# Fitting a nanobody to a HicA toxin

How does one binding surface satisfy both acidic side chains, which favor water or a positive partner, and neighboring hydrophobic ones, which favor burial? That is the problem posed by this largely helical site on a Methanospirillum HicA family toxin, part of a type II toxin-antitoxin system.

Target sequence: MPSRKFVALLTKGNARLIRQRGTSHAIFERISGGIKYHAPVVMAKDELSSHYMLIVLRQLGFTDDEIEDLLG

Starting nanobody (VHH): QVQLVESGGGLVQAGGTLKLSCAASGSISSMLLLAWYRQAPGKQRELVASILRGGYIDYADSVKGRFTISKDNAENTLYLRMNSLKPEDTAVYYCKALESRRRRLYDYWGQGTQVTVSS

This is the structural model for those sequences.
């Protein structure tokens, strides 16, 4: 999945870019259940693996049900 | 519970072809993720290829253009066709399924099949 499409899914899930570090990585923040979650996201890659995407989603505090809604 | 059973591994010379199968005890058409992983001795288990339910397919960079993941929903079987095999592809290959059930995601793994590529 291209980074731009994955970023669109993160935004749909209420994660927000809070800092860009050059063109390759950005820090996203998600607030859920009163907890702030942060994850670095690769921004300019043609193909992100499902393994990587699941790691990022879990680090941003997405639940199993939310993960299925985004990826299914 | 879903059971996954891999087959089709073996010894092959470099440049050869193998087709791996992963037979599931239940329906695979609704699995959120179906994947092949591999683990070489002394290394961490790594993703080789995956299919998301939505149709997105991805490959590890090291296997792109050589390996093809596919599935047959009627046979409840996941496949990995491996062409142009290299000694570096030597590993135990594992089938993985991520089942969505009752608002939870459950991982199922096969026991693995050995692939050995000789030079």
């Amino acid at each position: 999945m291209p980074s731009r499409k994955f970023v669109a899914l993160l935004t749909k899930g209420n994660a927000r870019l809070i800092r860009q570090r050059g063109t390759s990585h950005a820090i996203f923040e998600r607030i859920s259940g009163g907890i702030k979650y942060h994850a670095p996201v690769v921004m300019a890659k043609d193909e992100l693996s499902s393994h990587y995407m699941l790691i990022v989603l879990r680090q941003l505090g997405f639940t199993d049900d939310e993960i299925e809604d985004l990826l299914g | 519970q879903v059971q996954l059973v891999e087959s089709g591994g073996g010894l092959v010379q470099a440049g050869g072809t193998l087709k791996l199968s992963c037979a599931a005890s239940g329906s695979i058409s609704s699995m959120l993720l179906l994947a092949w992983y591999r683990q070489a001795p002394g290394k961490q288990r790594e993703l080789v290829a995956s299919i998301l339910r939505g149709g997105y397919i991805d490959y590890a960079d090291s296997v792109k253009g050589r390996f093809t993941i596919s599935k047959d929903n009627a046979e409840n079987t996941l496949y990995l066709r491996m062409n142009s095999l290299k000694p570096e592809d030597t590993a135990v290959y594992y089938c993985k399924a991520l089942e969505s059930r009752r608002r939870r995601l459950y991982d199922y793994w096969g026991q693995g099949t050995q692939v050995t590529v000789s030079s």

All structures and effects described here come from computation, not from experiment. Residues are numbered sequentially along each chain, without an antibody numbering scheme. Mutations are always in the binder, and each variant is built from and compared with the current lead, initially the starting nanobody.

## CDR2 and its neighboring loops

What happens with Y56S and L105F? Binder Y56 rests against target M1 and M53 and hydrogen-bonds to the backbone of M1 and L48. Binder L105 contacts target D64 and I67, with a backbone hydrogen bond to D64.

Result: The pair is predicted to be strongly deleterious, and no reliable binding arrangement emerges. Losing the ring at 56, crowding at 105, or both could be responsible.

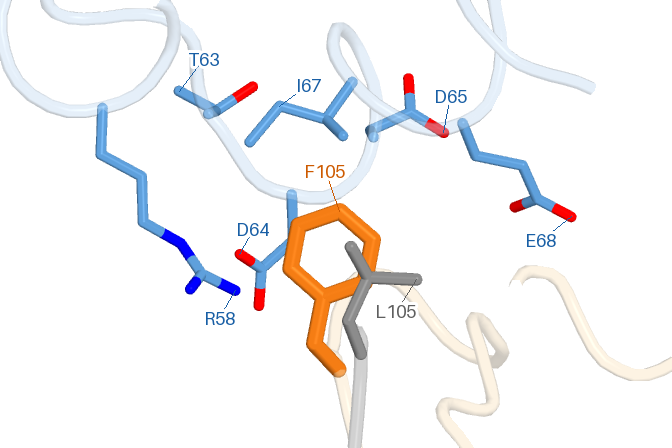
L105F overlaid on the earlier pose near target D64 and I67, with the old side chain gray, the new one orange and target residues blue. In every panel, a dashed line is a polar contact in that particular model; the discussion ignores those that don't recur across predictions.

How do L33I and D58Y fare? Binder L33 only grazes target S50 and L54, while binder D58 contacts target S49 and hydrogen-bonds to the backbone of target S50.

Result: This variant is computed to be favorable and becomes the current lead. I33 settles against target S50 and L54, and Y58 lies along target E47, L48 and S49. Closer packing may outweigh the loss of framework contacts with target H51 and of the salt bridge from binder R103 to target D65.

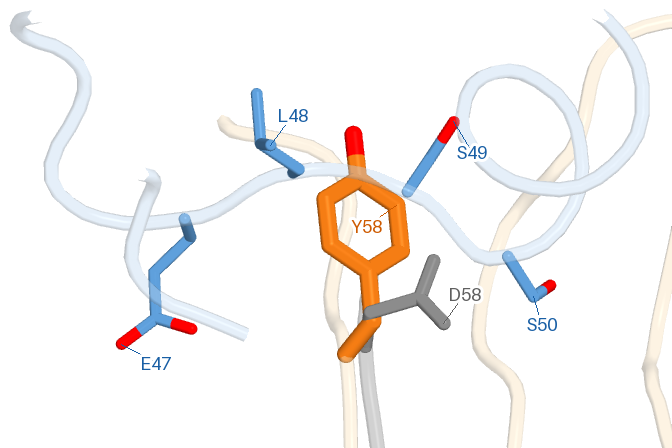
D58Y beside target E47, L48, S49 and S50.

What if Y58D is combined with Y59F? Binder Y58 covers target E47 through S49, whereas Y59 has no consistent partner.

Result: The change is predicted to be neutral, so the lead stays. D58 regains its hydrogen bond, the F59 backbone bonds to target E47, and polar contacts with target H51, E47 and D65 return elsewhere. Tyrosine at 58 thus seems dispensable.

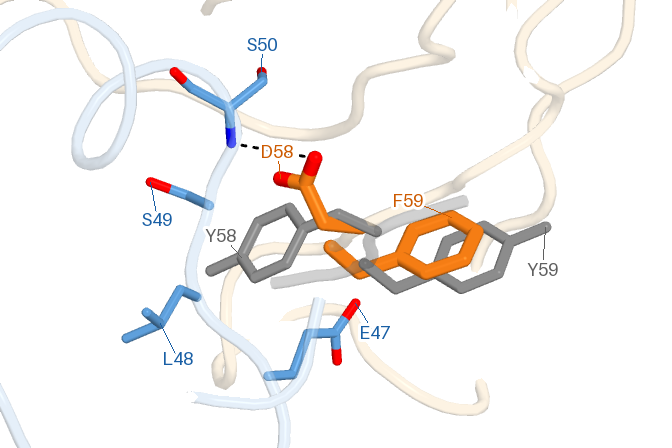
Y58D and Y59F next to target E47 through S50.

What follows from L32F, Y56E and Y58I? Binder L32 sits against target E68 and L71, Y56 against target M1, and Y58 along target E47 through S49.

Result: The variant is expected to be a much weaker binder and cannot be placed with confidence. Glutamate may be a poor substitute for a ring beside methionine, though the other mutations could also contribute.

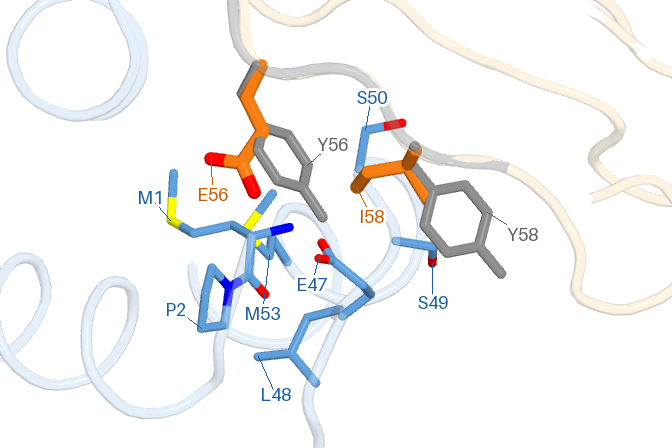
Y56E and Y58I overlaid on the earlier pose near target M1, E47, S49 and M53.

What is the effect of L52R, Y56S and L105S? Binder L52 lightly brushes target M1, S50 and M53, Y56 meets target M1, and L105 holds target D64 and I67.

Result: This combination is predicted to be severely damaging, leaving no dependable model of the complex. Each mutation swaps a largely hydrophobic side chain for a polar one, probably removing surface that is useful to bury.

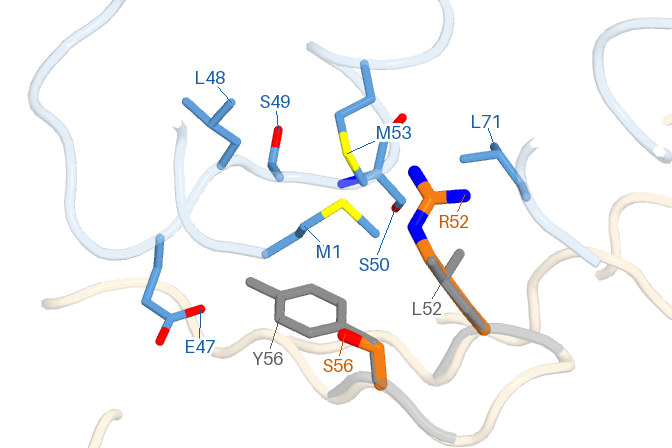
L52R and Y56S on the earlier pose, with target M1, S50, M53 and L71.

## The acidic helix and the loop across the site

How does the interface respond to R53G, Y58D and R103Y? Binder R53 forms a salt bridge with target E68, Y58 lines target E47 through S49, and R103, in CDR3, touches target D65.

Result: The set is computed to be highly unfavorable, and the nanobody adopts a different pose. Y103 now contacts target I35 and K36, G53 skims target P40, I55 and Q59, and D58 grazes target S24. Removing positive charges plausibly loosens the hold on the acidic helix.

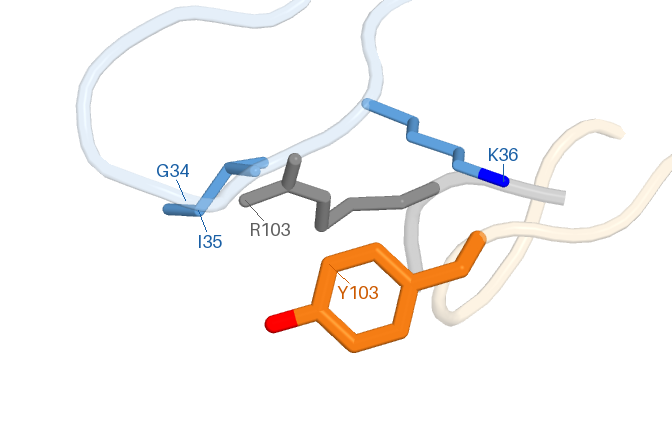
R103Y near target G34, I35 and K36, with the old binder laid onto the variant's pose.

What do the aromatic replacements L32W and R103Y do? Binder L32, in CDR1, leans on target E68 and L71, and R103 on target D65.

Result: A much weaker binder is expected, with no trustworthy placement. Tryptophan may be too bulky at 32, and tyrosine gives up a charge facing an acid, but these effects cannot be separated.

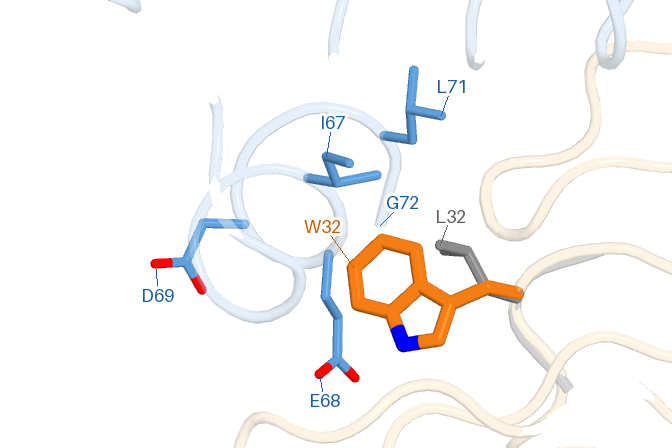
L32W superimposed on the earlier pose near target I67, E68 and L71.

What about G54A with Y58D? Binder G54 just reaches target L71, and Y58 spans target E47 through S49.

Result: The pair is predicted to be beneficial and is carried forward alongside I33. D58 contacts target E47 and S49 and bonds to the backbone of target S50, while A54 only brushes target L71 and G72. Binder framework residues Y37, L47 and K64 engage target H51, S49 and E47, respectively. The smaller aspartate may let the framework approach, although its return with Y59F brings no gain, so alanine may matter too.

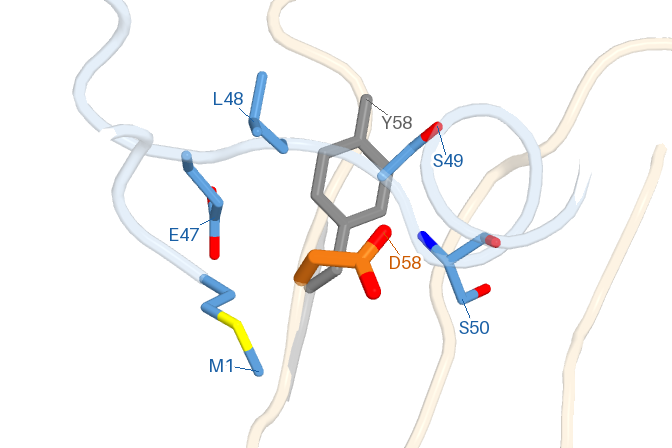
Y58D with target M1 and E47 through S50.

## The center of the interface

What comes of I33A, S50R and Y56K? Binder I33 contacts target S50 and L54, binder S50 hydrogen-bonds to target S50, and Y56 now meets target M1 and K5.

Result: These mutations are predicted to be strongly deleterious, and the binding geometry becomes uncertain. Alanine likely leaves a gap, arginine may not fit the serine's space, and lysine could be repelled by target K5.

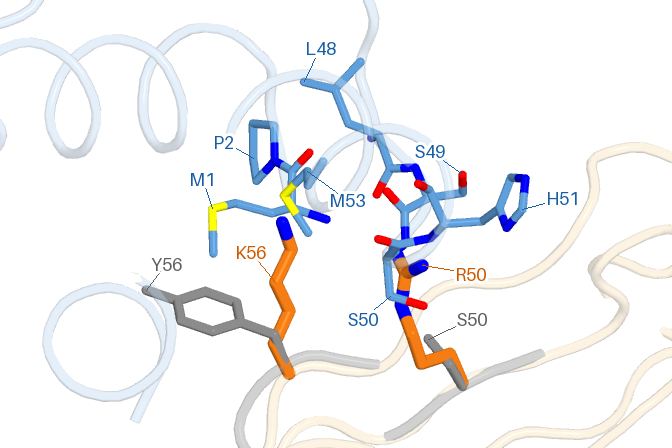
Y56K and S50R on the earlier pose near target M1, S50, H51 and M53.

How do I33S and Y59K compare with the lead? Binder I33 nestles against target S50 and L54, while Y59 makes only glancing contact with target E47.

Result: They are computed to be very unfavorable, yielding no well-defined complex. Serine probably cannot cover target L54 as isoleucine does, and any attraction between K59 and target E47 fails to compensate.

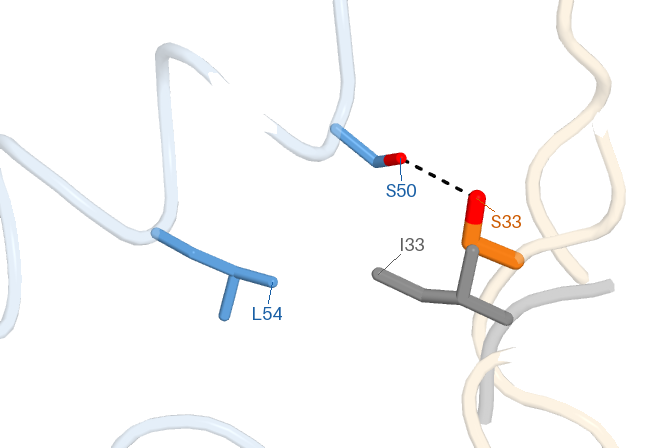
I33S facing target S50 and L54.

What happens when L32K and K96E rearrange the charges? Binder L32 lies against target E68 and L71, and K96, in CDR3, scarcely reaches target L54.

Result: The variant is expected to be a far weaker binder, and its position is unresolved. Lysine at 32 might pair with target E68 but would suit L71 poorly, while E96 adds negative charge near an already acidic site.

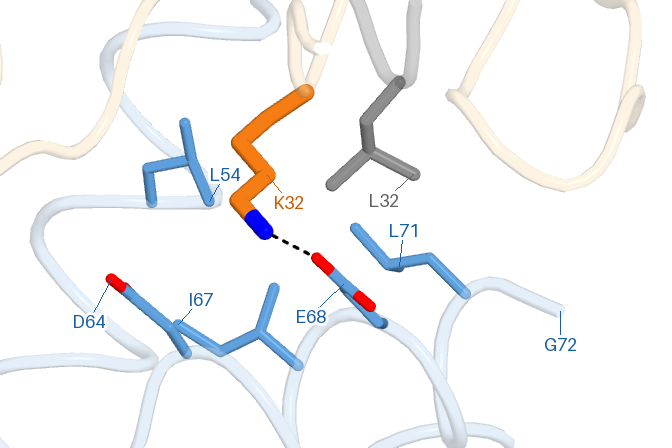
L32K among target D64, I67, E68 and L71.

## The target's N-terminus and the binder's CDR3

What do Y56W, I57T and R103K bring? Binder Y56 contacts target M1 and K5, I57 grazes target E47, and R103 forms a salt bridge with target D65.

Result: The trio is predicted to be advantageous and gives the new current lead. W56 spreads across target M1, P2 and K5, T57 brushes target M1 and E47, and K103 touches target D65 without the salt bridge. Binder Y37 and L47 lose their contacts. The broader ring may offset those losses, though no variant tests it alone.

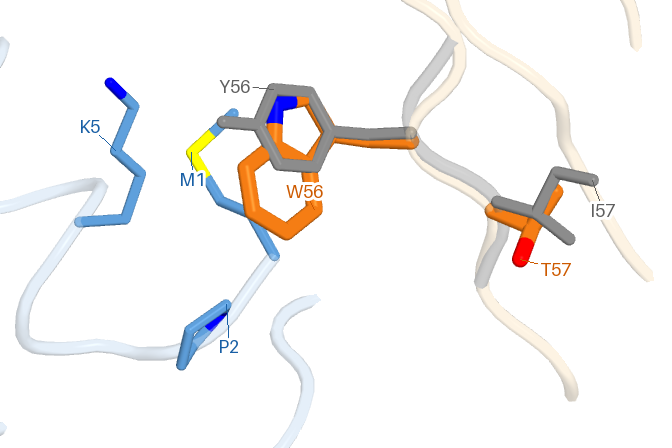
Y56W and I57T beside target M1, P2 and K5.

How does D58Y behave when paired with S100I? Binder D58 contacts target E47 and S49 and bonds to the backbone of target S50, while binder S100 hydrogen-bonds to target E68.

Result: This pairing is predicted to be highly damaging. Y58 again lines target E47 through S49, I100 touches target E68 without a hydrogen bond, and binder L98 loses contact with target L54. Since Y58 appears in an earlier lead, suspicion falls on placing isoleucine against a carboxylate.

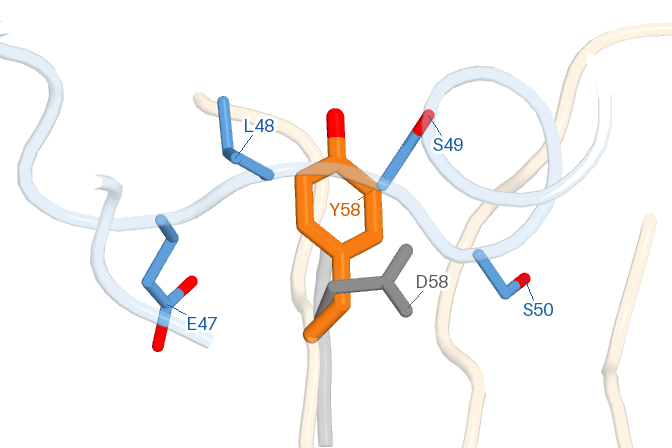
D58Y alongside target E47, L48, S49 and S50.

What if I33Y accompanies the reversions A54G and K103R? Binder I33 meets target S50 and L54, A54 skims target L71 and G72, and K103 touches target D65.

Result: The combination is computed to be strongly unfavorable, and the pose shifts. Y33 keeps the same partners, G54 has no steady one, and R103 bridges to target D65 and D69. However, binder L32, W56 and D58 lose target E68, K5 and E47, respectively. Both restored residues occur in earlier leads, suggesting that the bulky tyrosine displaces the nanobody.

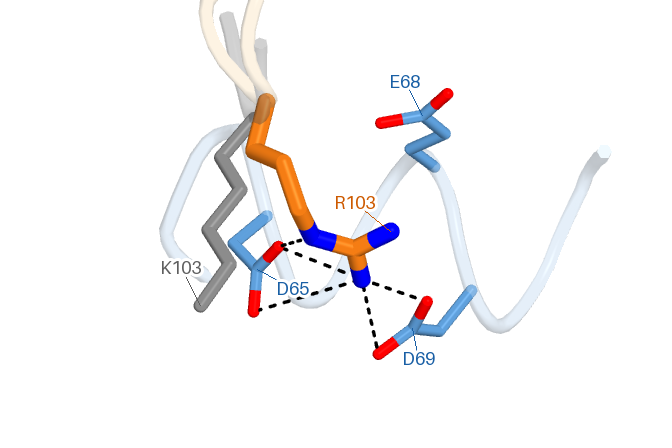
K103R near target D65, E68 and D69.

## Around target L71

Where do L52V and W56E take the design? Binder L52 now rests on target L71, and W56 covers target M1, P2 and K5.

Result: A far weaker binder is expected, with no credible bound arrangement. Valine may fall short of target L71, and glutamate lacks the ring's broad face, even if target K5 offers an opposite charge.

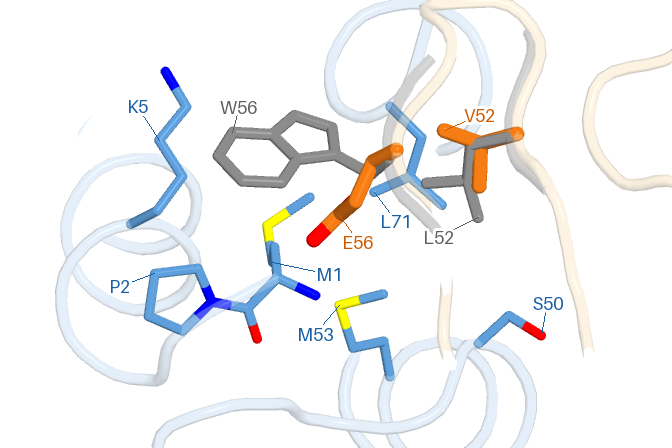
W56E and L52V overlaid on the earlier pose near target M1, P2, K5 and L71.

What results from L32F with R104L? Binder L32 contacts target E68 and L71, whereas R104 only brushes target D64.

Result: The pair is predicted to be severely deleterious, and the complex cannot be modelled reliably. Phenylalanine may crowd the helix, and losing arginine may reduce longer-range attraction to its acids.

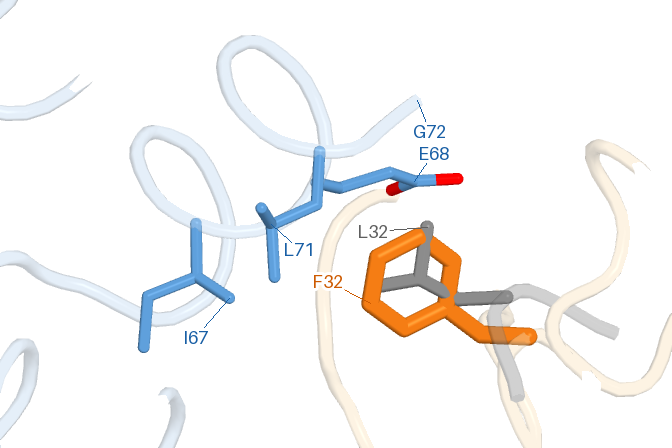
L32F next to target I67, E68, L71 and G72.

How do L32V and S50K perform? Binder L32 adjoins target E68 and L71, and binder S50 shares a hydrogen bond with target S50.

Result: They are computed to be very unfavorable, with no clear docking position. Valine may be too short to preserve packing, while lysine may force a long, charged side chain into a tight polar contact.

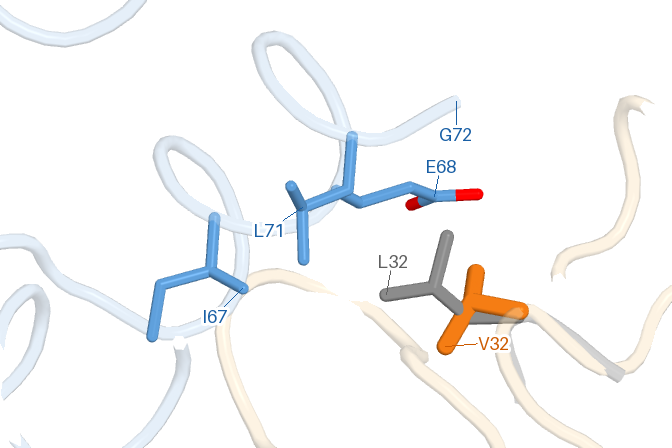
L32V with target I67, E68, L71 and G72.

## What this surface asks of a binder

The best design overall is the lead produced by Y56W, I57T and R103K, which also retains L33I and G54A. It is expected to be a much stronger binder than the starting nanobody.

Final sequence: QVQLVESGGGLVQAGGTLKLSCAASGSISSMLILAWYRQAPGKQRELVASILRAGWTDYADSVKGRFTISKDNAENTLYLRMNSLKPEDTAVYYCKALESRRKRLYDYWGQGTQVTVSS

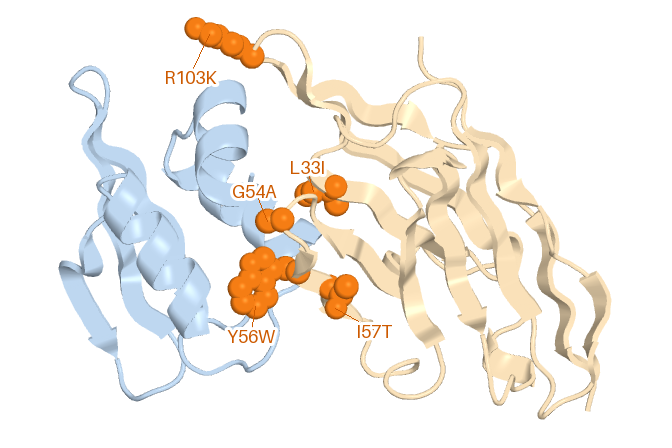
The whole final complex, with the target pale blue, the binder pale orange and side chains that differ from the start as orange spheres.

The predictions favor medium-sized aliphatic side chains over the target's hydrophobic residues: binder L32 and L52 against target L71, I33 and L98 against target L54, and L105 against target I67. They also favor a broad aromatic ring at binder position 56 to cover the target's N-terminus.

Polar partners surround this packing. Binder R53 and S100 engage target E68, and lysine or arginine at 103 faces target D65. Across the site, binder S50 and D58 hydrogen-bond to target S50, while binder K64 and the Y59 backbone hold target E47. Tyrosine can also serve at 58.

Because the mutations come in groups, the preferences at individual positions remain inferences. Still, the predictions argue against resizing or charging binder L32, putting very small or bulky residues at 33, removing the ring at 56, placing long cations at 50, losing the hydroxyl at 100, or stripping the positive charge that faces the acidic helix.